Designing a nanobody against a Bacteroides pyrophosphokinase

A helical methionine sits where the CDR1 and CDR3 loops of the starting nanobody converge on its target, 2-amino-4-hydroxy-6-hydroxymethyldihydropteridine pyrophosphokinase from Bacteroides graminisolvens. Strands and loops border the helical part of the site.

Target sequence: MNTCIICLGSNDGREQNLQLARERLTEIYPSVRFSEAYLTAAEGLQNPSPFLNQVAVVHTRQTAHEVRATLKELEREAGRLPAHKQLEVIKLDADLLQFNDRVLKPADMQRSYVQRGMAQVMTNE

Starting nanobody: QLQLVESGGGLVQAGGSMRLSCAASRNITYYFMGWHRQAPGKQRELVAKIYFSVTDYADSVKGRFTISRDNTKNTVYLQMNSLKVEDTAVYYCAAAPVLRRWGYWGQGTQVTVSS

This is the structural model for those sequences.
Amino acid sequence: MNTCIICLGSNDGREQNLQLARERLTEIYPSVRFSEAYLTAAEGLQNPSPFLNQVAVVHTRQTAHEVRATLKELEREAGRLPAHKQLEVIKLDADLLQFNDRVLKPADMQRSYVQRGMAQVMTNE
Amino acid sequence: QLQLVESGGGLVQAGGSMRLSCAASRNITYYFMGWHRQAPGKQRELVAKIYFSVTDYADSVKGRFTISRDNTKNTVYLQMNSLKVEDTAVYYCAAAPVLRRWGYWGQGTQVTVSS
Repeated sequence: MNTCIICLGSNDGREQNLQLARERLTEIYPSVRFSEAYLTAAEGLQNPSPFLNQVAVVHTRQTAHEVRATLKELEREAGRLPAHKQLEVIKLDADLLQFNDRVLKPADMQRSYVQRGMAQVMTNE
Repeated sequence: QLQLVESGGGLVQAGGSMRLSCAASRNITYYFMGWHRQAPGKQRELVAKIYFSVTDYADSVKGRFTISRDNTKNTVYLQMNSLKVEDTAVYYCAAAPVLRRWGYWGQGTQVTVSS
């Protein structure tokens, strides 16, 4: 079993798109656990719309590549279009941050909402 | 793989202070680090954990104990203030690279609080 740390984010239809993501991830990965969602200011963007962010933890037999492919399909289901990139509209971002001990997105791990979300989904076992 | 070595334990009077250290053999930046303790005849319990700057404490030690880390030294600390006799235990440093379990453990250091 592989442990996957996923970060969900949206700055457009935030509650609706994160709810869609949570429902779809639960269907695909029954083991999934979610942190609280955190509203954060947009950084490095011309679009000032805030993001709603949420950490998810998944246990799966999938490889990291297969997980990324699943997350890309989820983004597409939320209505992500190429034109949204120029408008900085993020209906849904679903990023694989860590796969087992491999940290894939170190910059994202520095963000407070990721660290807080990770701490919430950590068990004390 | 990852090795953890505790130090700083010993005998201290009630009301006193003590600082425990845990030296890690590798970079611990992305690990959950924690202190657990086991008193005689009791089950091991989590005392404090740290992930980056996010900390969490057992209710019995809140306000008295502080967990911290120095990534440049790959070291985690437990500052214990206002010690009580019931804090007497073997204290263990632990690490969790996988969120669900503490996979790496030190050998423990004895803390004895005398009245």

All structures and binding changes here are computed from predicted interfaces, and none is measured. Residues are numbered sequentially along each chain, without an antibody numbering scheme. Each candidate makes one mutation in the current lead, the best binder so far, beginning with the starting nanobody.

Can I order V98→P without worrying about losing binding?

Prediction: No, binding likely drops sharply. The binder's V98, in CDR3, rests against target T3, and with proline the nanobody cannot be placed reliably. Proline restricts the backbone and removes its amide hydrogen, which may distort the loop.

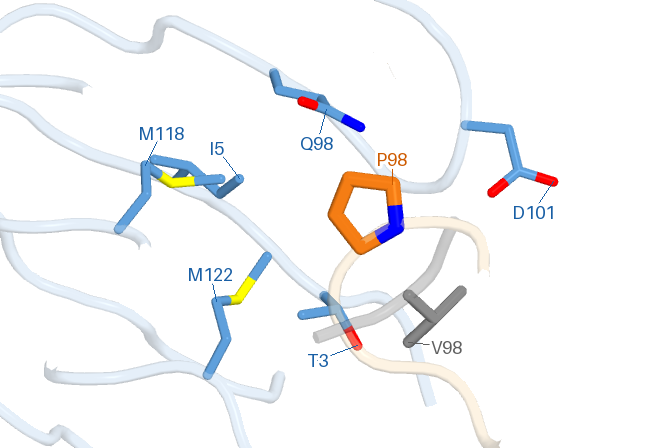
V98→P near target T3, I5 and D101, with the old side chain gray, the new one orange and target residues blue. These views use one predicted model apiece and draw its polar contacts as dashes; the description keeps to bonds found in a majority of the models.

Can the P97→S candidate out-bind the current lead?

Prediction: Yes, it should, by a wide margin. Proline at this CDR3 position only leans on target D101, whereas serine hydrogen-bonds to it, and a donor is a plausible match for that acidic residue. The loop also rearranges: binder V98 gains target N100 and M122, binder R101 reaches target E125, and binder L99 leaves target I5, V57 and M122. P97→S is carried forward.

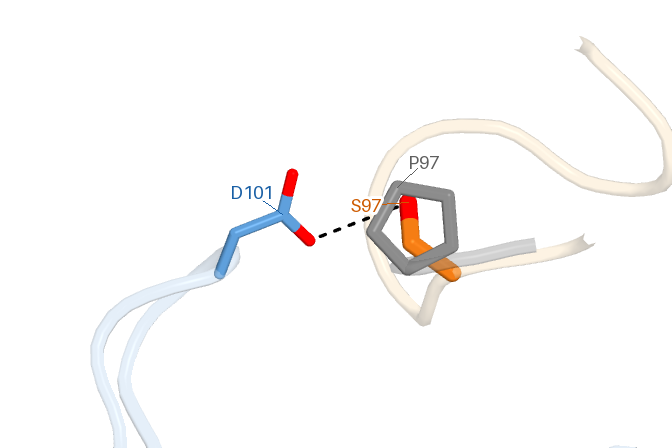
P97→S beside target D101.

Is V98→K likely to be harmful to binding?

Prediction: Yes, likely very harmful. In the current lead, the valine nestles among target T3, I5, Q98, N100 and M122. Lysine only grazes target M1, T3, N100 and D101, and the hydrogen bond from binder S97 disappears. A long, charged side chain seems ill suited to this niche.

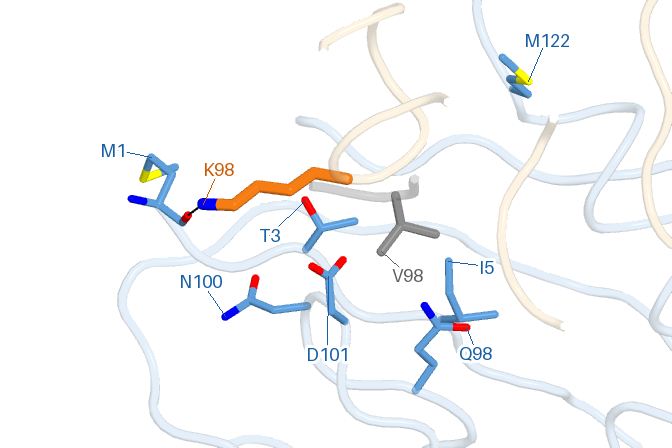
V98→K among target M1, T3, N100 and D101.

How does F32→K rate as a change to binding?

Prediction: Very harmful, most likely. The binder's F32, in CDR1, covers M118, A119 and M122 on a target helix. Lysine keeps M122 and hydrogen-bonds to the target backbone at T123 and E125, while binder V98 loses target T3, I5 and N100. The new polar bonds apparently cannot replace the lost packing.

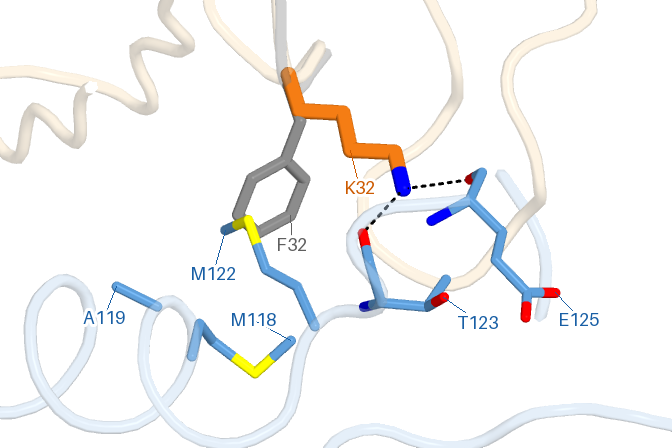
F32→K with target M118, A119, M122, T123 and E125.

Would L99→G strengthen the binder's grip on the target?

Prediction: No, the modelled grip weakens greatly. This CDR3 leucine now lies against target N100 and D101, whereas glycine merely brushes target T3, V57, H59 and V121. Binder R100 gains hydrogen bonds, but binder V98 loses target T3, N100 and M122. Glycine's flexibility may let the loop slip into a poorer arrangement.

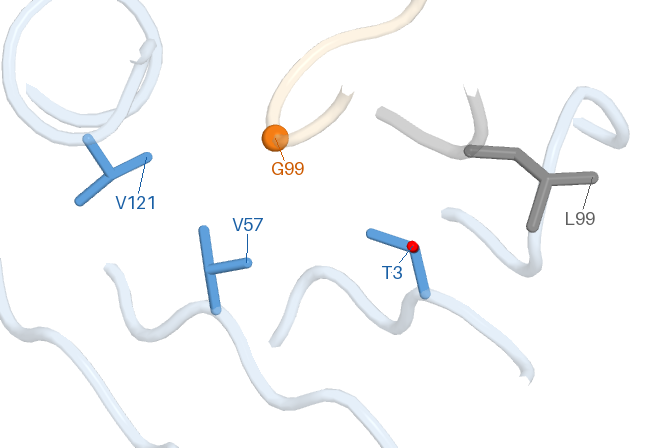
L99→G near target T3, V57 and V121, with the old binder laid onto the new pose.

Can I order Y30→L and expect to keep binding?

Prediction: No, binding likely falls steeply. The CDR1 tyrosine lies against target V103 and M109, and the leucine candidate yields no trustworthy placement. Hydrophobicity alone may be insufficient without the ring's reach, though no new contacts are available to confirm this.

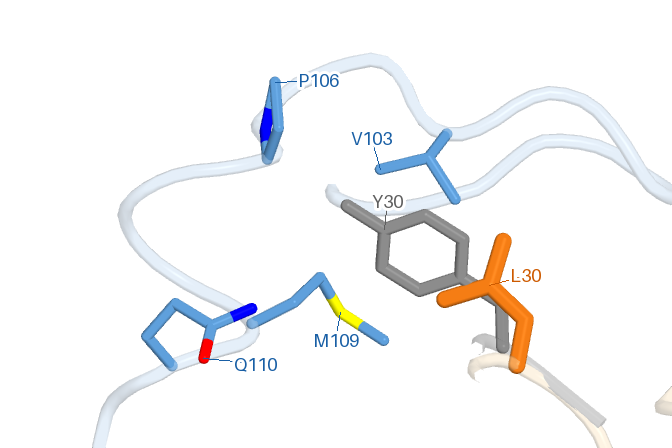
Y30→L facing target V103, P106, M109 and Q110.

Can the F52→Y candidate out-bind the current lead?

Prediction: No, it is expected to fall short. Both rings at this CDR2 position touch target M109 and Q115. The added hydroxyl gains no hydrogen bond to the target, and the unchanged contacts do not explain the loss.

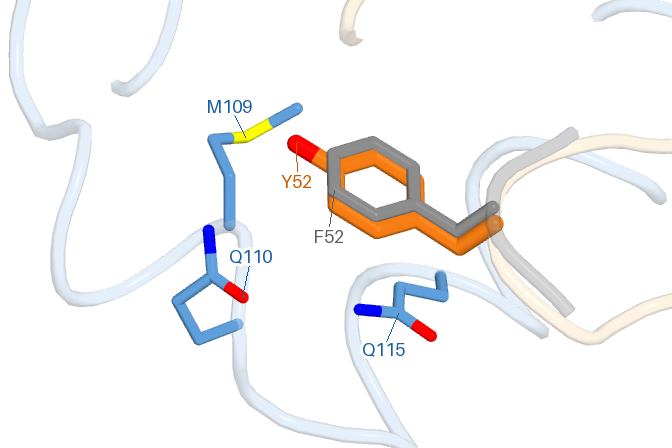
F52→Y beside target M109, Q110 and Q115.

Is V98→A likely to harm binding?

Prediction: Yes, likely harmful. Alanine loses target I5 and only skims valine's other partners, although binder L99 gains a backbone hydrogen bond to target D101. A lone methyl group is probably too small to fill the niche.

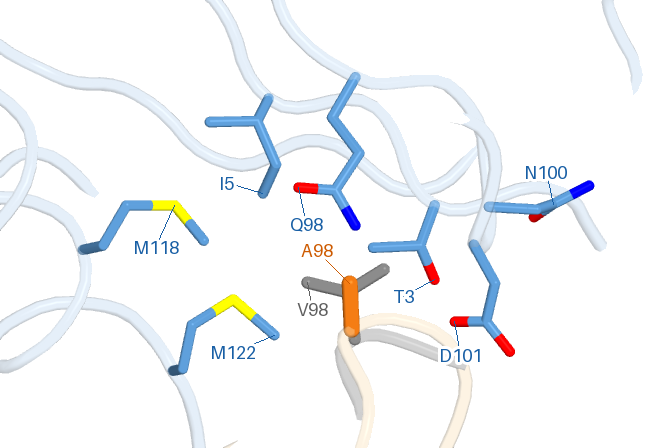
V98→A among target T3, I5, Q98, N100 and M122.

How does F32→D rate as a change to binding?

Prediction: Severely harmful, most likely. The ring that covers target M118, A119 and M122 gives way to a short carboxylate, and no dependable bound arrangement emerges. Burying a charge against these nonpolar side chains would presumably be costly.

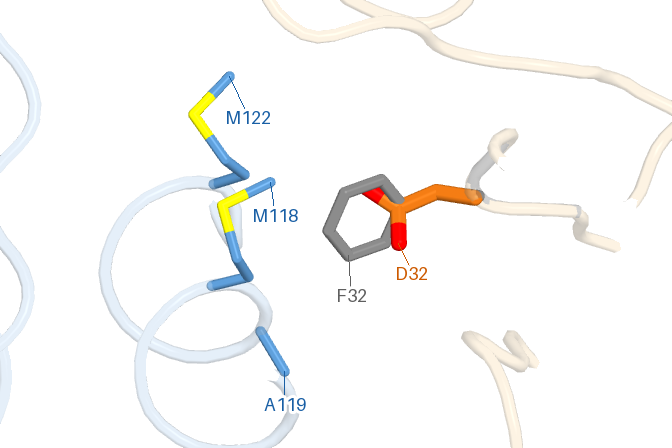
F32→D near target M118, A119 and M122, with the candidate laid onto the earlier design's pose.

Would L99→S strengthen the binder's grip on the target?

Prediction: Yes, it strengthens computed binding. Serine keeps leucine's contact with target N100 and hydrogen-bonds to target D101 through both its side chain and its backbone. The backbone of binder V98 now bonds to D101 as well. A small hydroxyl-bearing residue appears to suit this polar loop better than leucine or glycine. L99→S joins P97→S in the current lead.

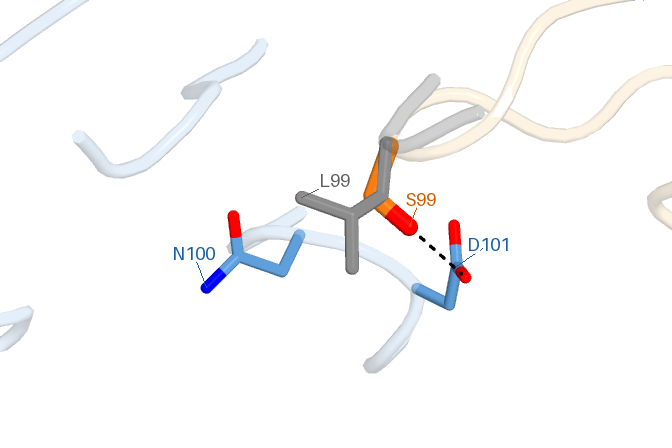
L99→S beside target N100 and D101.

Can I order Y51→G without worrying about losing binding?

Prediction: No, a large drop is likely. The binder's Y51, in CDR2, presses on target Q115 and M118. With glycine, the nanobody's position on the target becomes uncertain, which suggests that the ring helps seat it on the helix.

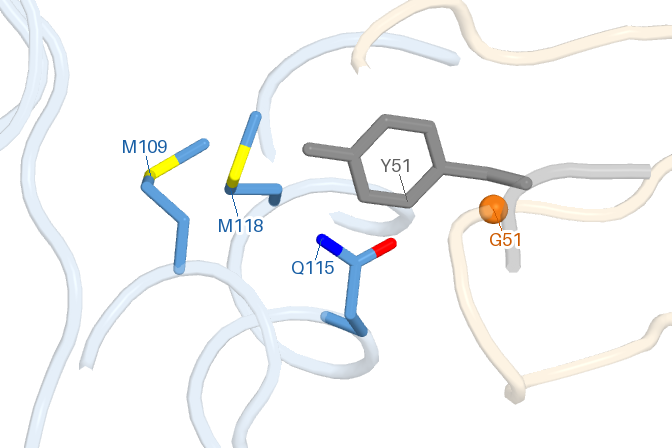
Y51→G facing target M109, Q115 and M118.

Can the F52→N candidate out-bind the current lead?

Prediction: No, it should fall far short. Asparagine retains target Q115 but loses M109, and binder R101 loses its hold on target M122. A small amide is probably a poor substitute for a phenyl ring against methionine.

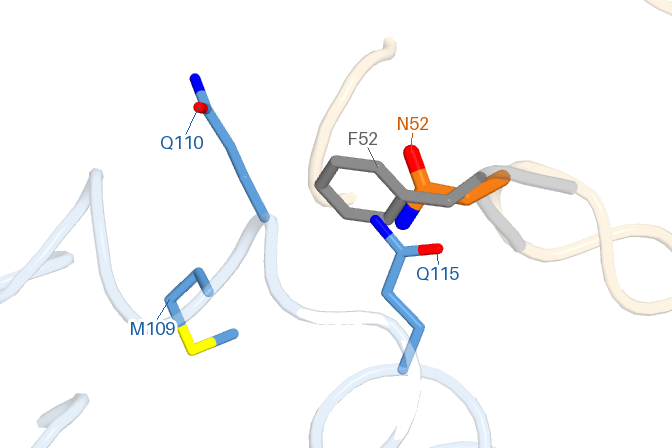
F52→N beside target M109, Q110 and Q115.

Is Y51→L likely to be harmful to binding?

Prediction: Yes, likely very harmful. Leucine keeps target M118 but trades Q115 for A119. Binder F32 loses target M118, binder V54 loses target Q115, and binder V98 loses its backbone bond to target D101. Together with the glycine result, this suggests that tyrosine's shape keeps its neighbours in register.

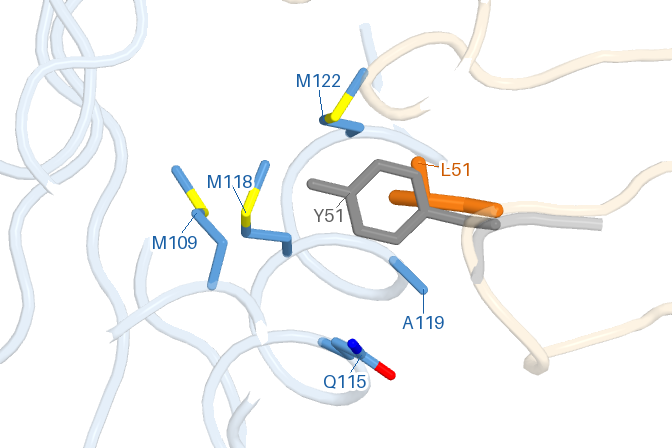
Y51→L with target Q115, M118 and A119.

How does V54→Y rate as a change to binding?

Prediction: Harmful, most likely. Valine and tyrosine at this CDR2 position both meet target Q115, R116 and A119, so the larger ring finds no new partner. Binder V98 loses its backbone bond to target D101, perhaps because the added bulk nudges the whole nanobody.

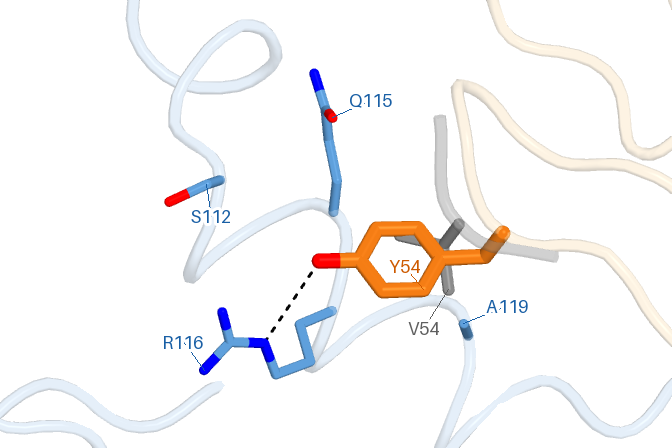
V54→Y alongside target S112, Q115, R116 and A119.

Would F32→Y strengthen the binder's grip on the target?

Prediction: No, the modelled grip is much weaker. Tyrosine keeps target A119 and M122 but exchanges M118 for T123. Binder V98 loses its bond to target D101, and binder R101 releases target M122. Even an added hydroxyl seems difficult to accommodate on this nonpolar patch.

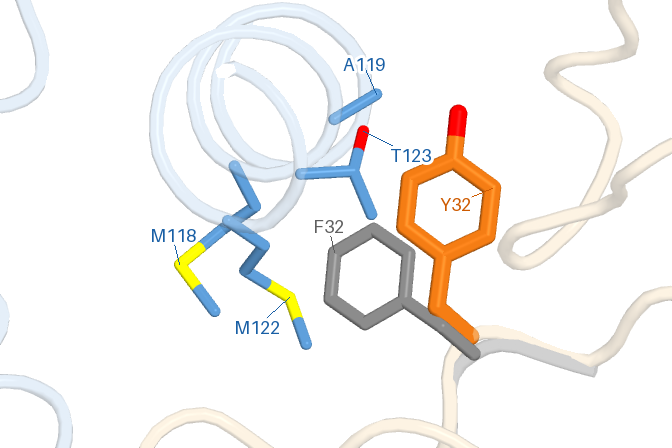
F32→Y with target M118, A119, M122 and T123.

Can I order V98→Q and expect to keep binding?

Prediction: No, binding likely drops a great deal. Glutamine preserves the backbone bond to target D101 and still meets target T3, I5 and Q98. It exchanges target N100 and M122 for M118, however, and binder F32 loses that methionine. The longer polar side chain may disturb the adjoining hydrophobic packing.

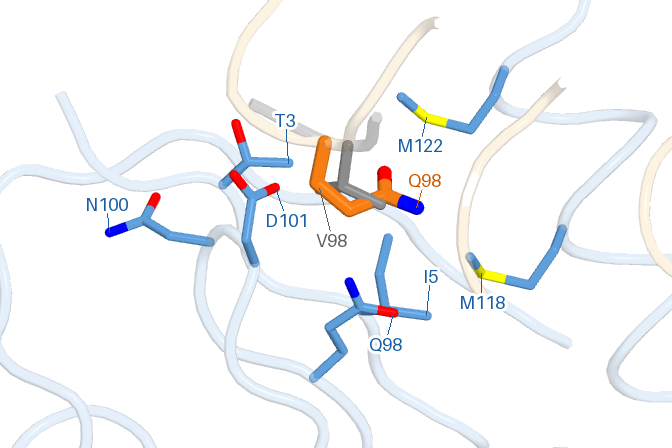
V98→Q among target T3, I5, Q98, D101 and M118.

Can the S97→Y candidate out-bind the current lead?

Prediction: No, it is expected to fall far short. Tyrosine rests on target D101 and hydrogen-bonds to its backbone, but binder V98 and S99 lose their own backbone bonds to that aspartate. V98 also parts from target M122. The ring probably prevents the close approach that serine allows.

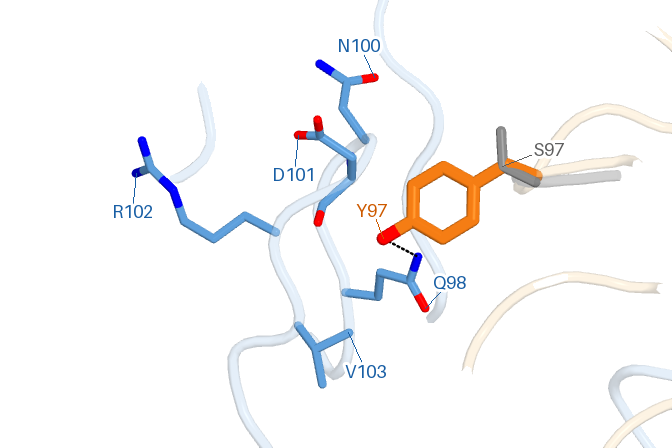
S97→Y beside target N100, D101, R102 and V103.

Is Y30→A likely to harm binding?

Prediction: Yes, likely to a large degree. Where tyrosine spans target V103 and M109, alanine makes no lasting contact, and binder V98 also loses target M122. As with leucine, the simplest inference is that this position needs a larger side chain to reach the target.

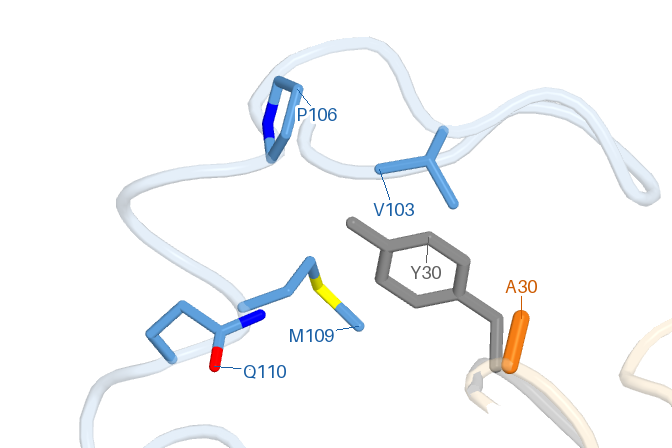
Y30→A facing target V103, P106, M109 and Q110.

How does F32→I rate as a change to binding?

Prediction: Very harmful, most likely. Isoleucine holds target M122 but gives up M118 and A119. Binder K49 gains a hydrogen bond to target T123, while binder R101 loses its bond to the backbone of target M122. A branched aliphatic group evidently covers this patch less well than a flat ring.

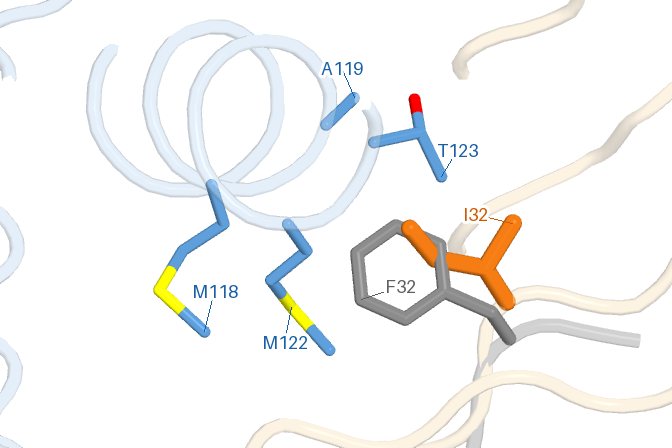
F32→I with target M118, A119, M122 and T123.

The best design overall is P97→S + L99→S. It is predicted to bind far better than the starting nanobody, and its interface is modelled with confidence.

Final nanobody: QLQLVESGGGLVQAGGSMRLSCAASRNITYYFMGWHRQAPGKQRELVAKIYFSVTDYADSVKGRFTISRDNTKNTVYLQMNSLKVEDTAVYYCAAASVSRRWGYWGQGTQVTVSS

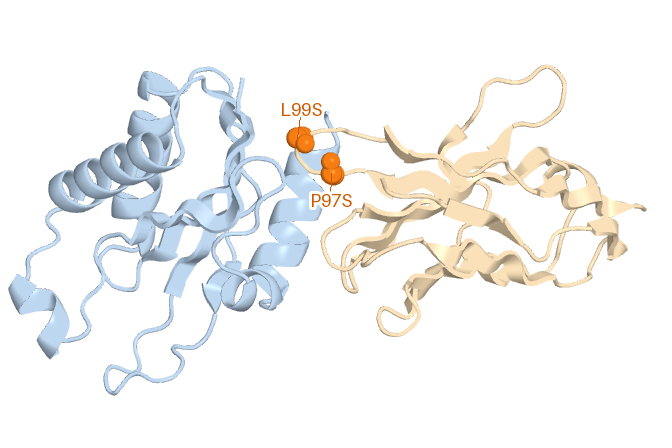
The whole final complex, with the target pale blue, the binder pale orange and the side chains of P97→S + L99→S as orange spheres.

The predictions favor a binder that pairs a small, polar CDR3 motif with aromatic packing on the target's helical surface. Serines at binder positions 97 and 99 hydrogen-bond to target D101, helped by the backbone of binder V98. That valine supplies a compact, branched side chain for the niche among target T3, I5, Q98, N100 and M122. Binder R101 also engages target M122 and E125, although no mutation tests it directly.

Elsewhere, the predictions favor keeping binder Y30 against target V103 and M109, binder F32 across target M118, A119 and M122, binder Y51 against target Q115 and M118, and binder F52 against target M109 and Q115. Valine is preferred to tyrosine at binder position 54. The changes to avoid in the binder are smaller replacements for these rings, an added hydroxyl at 32 or 52, charge at 32 or 98, proline or a bulky ring at 97, proline, alanine or glutamine at 98, and glycine at 99.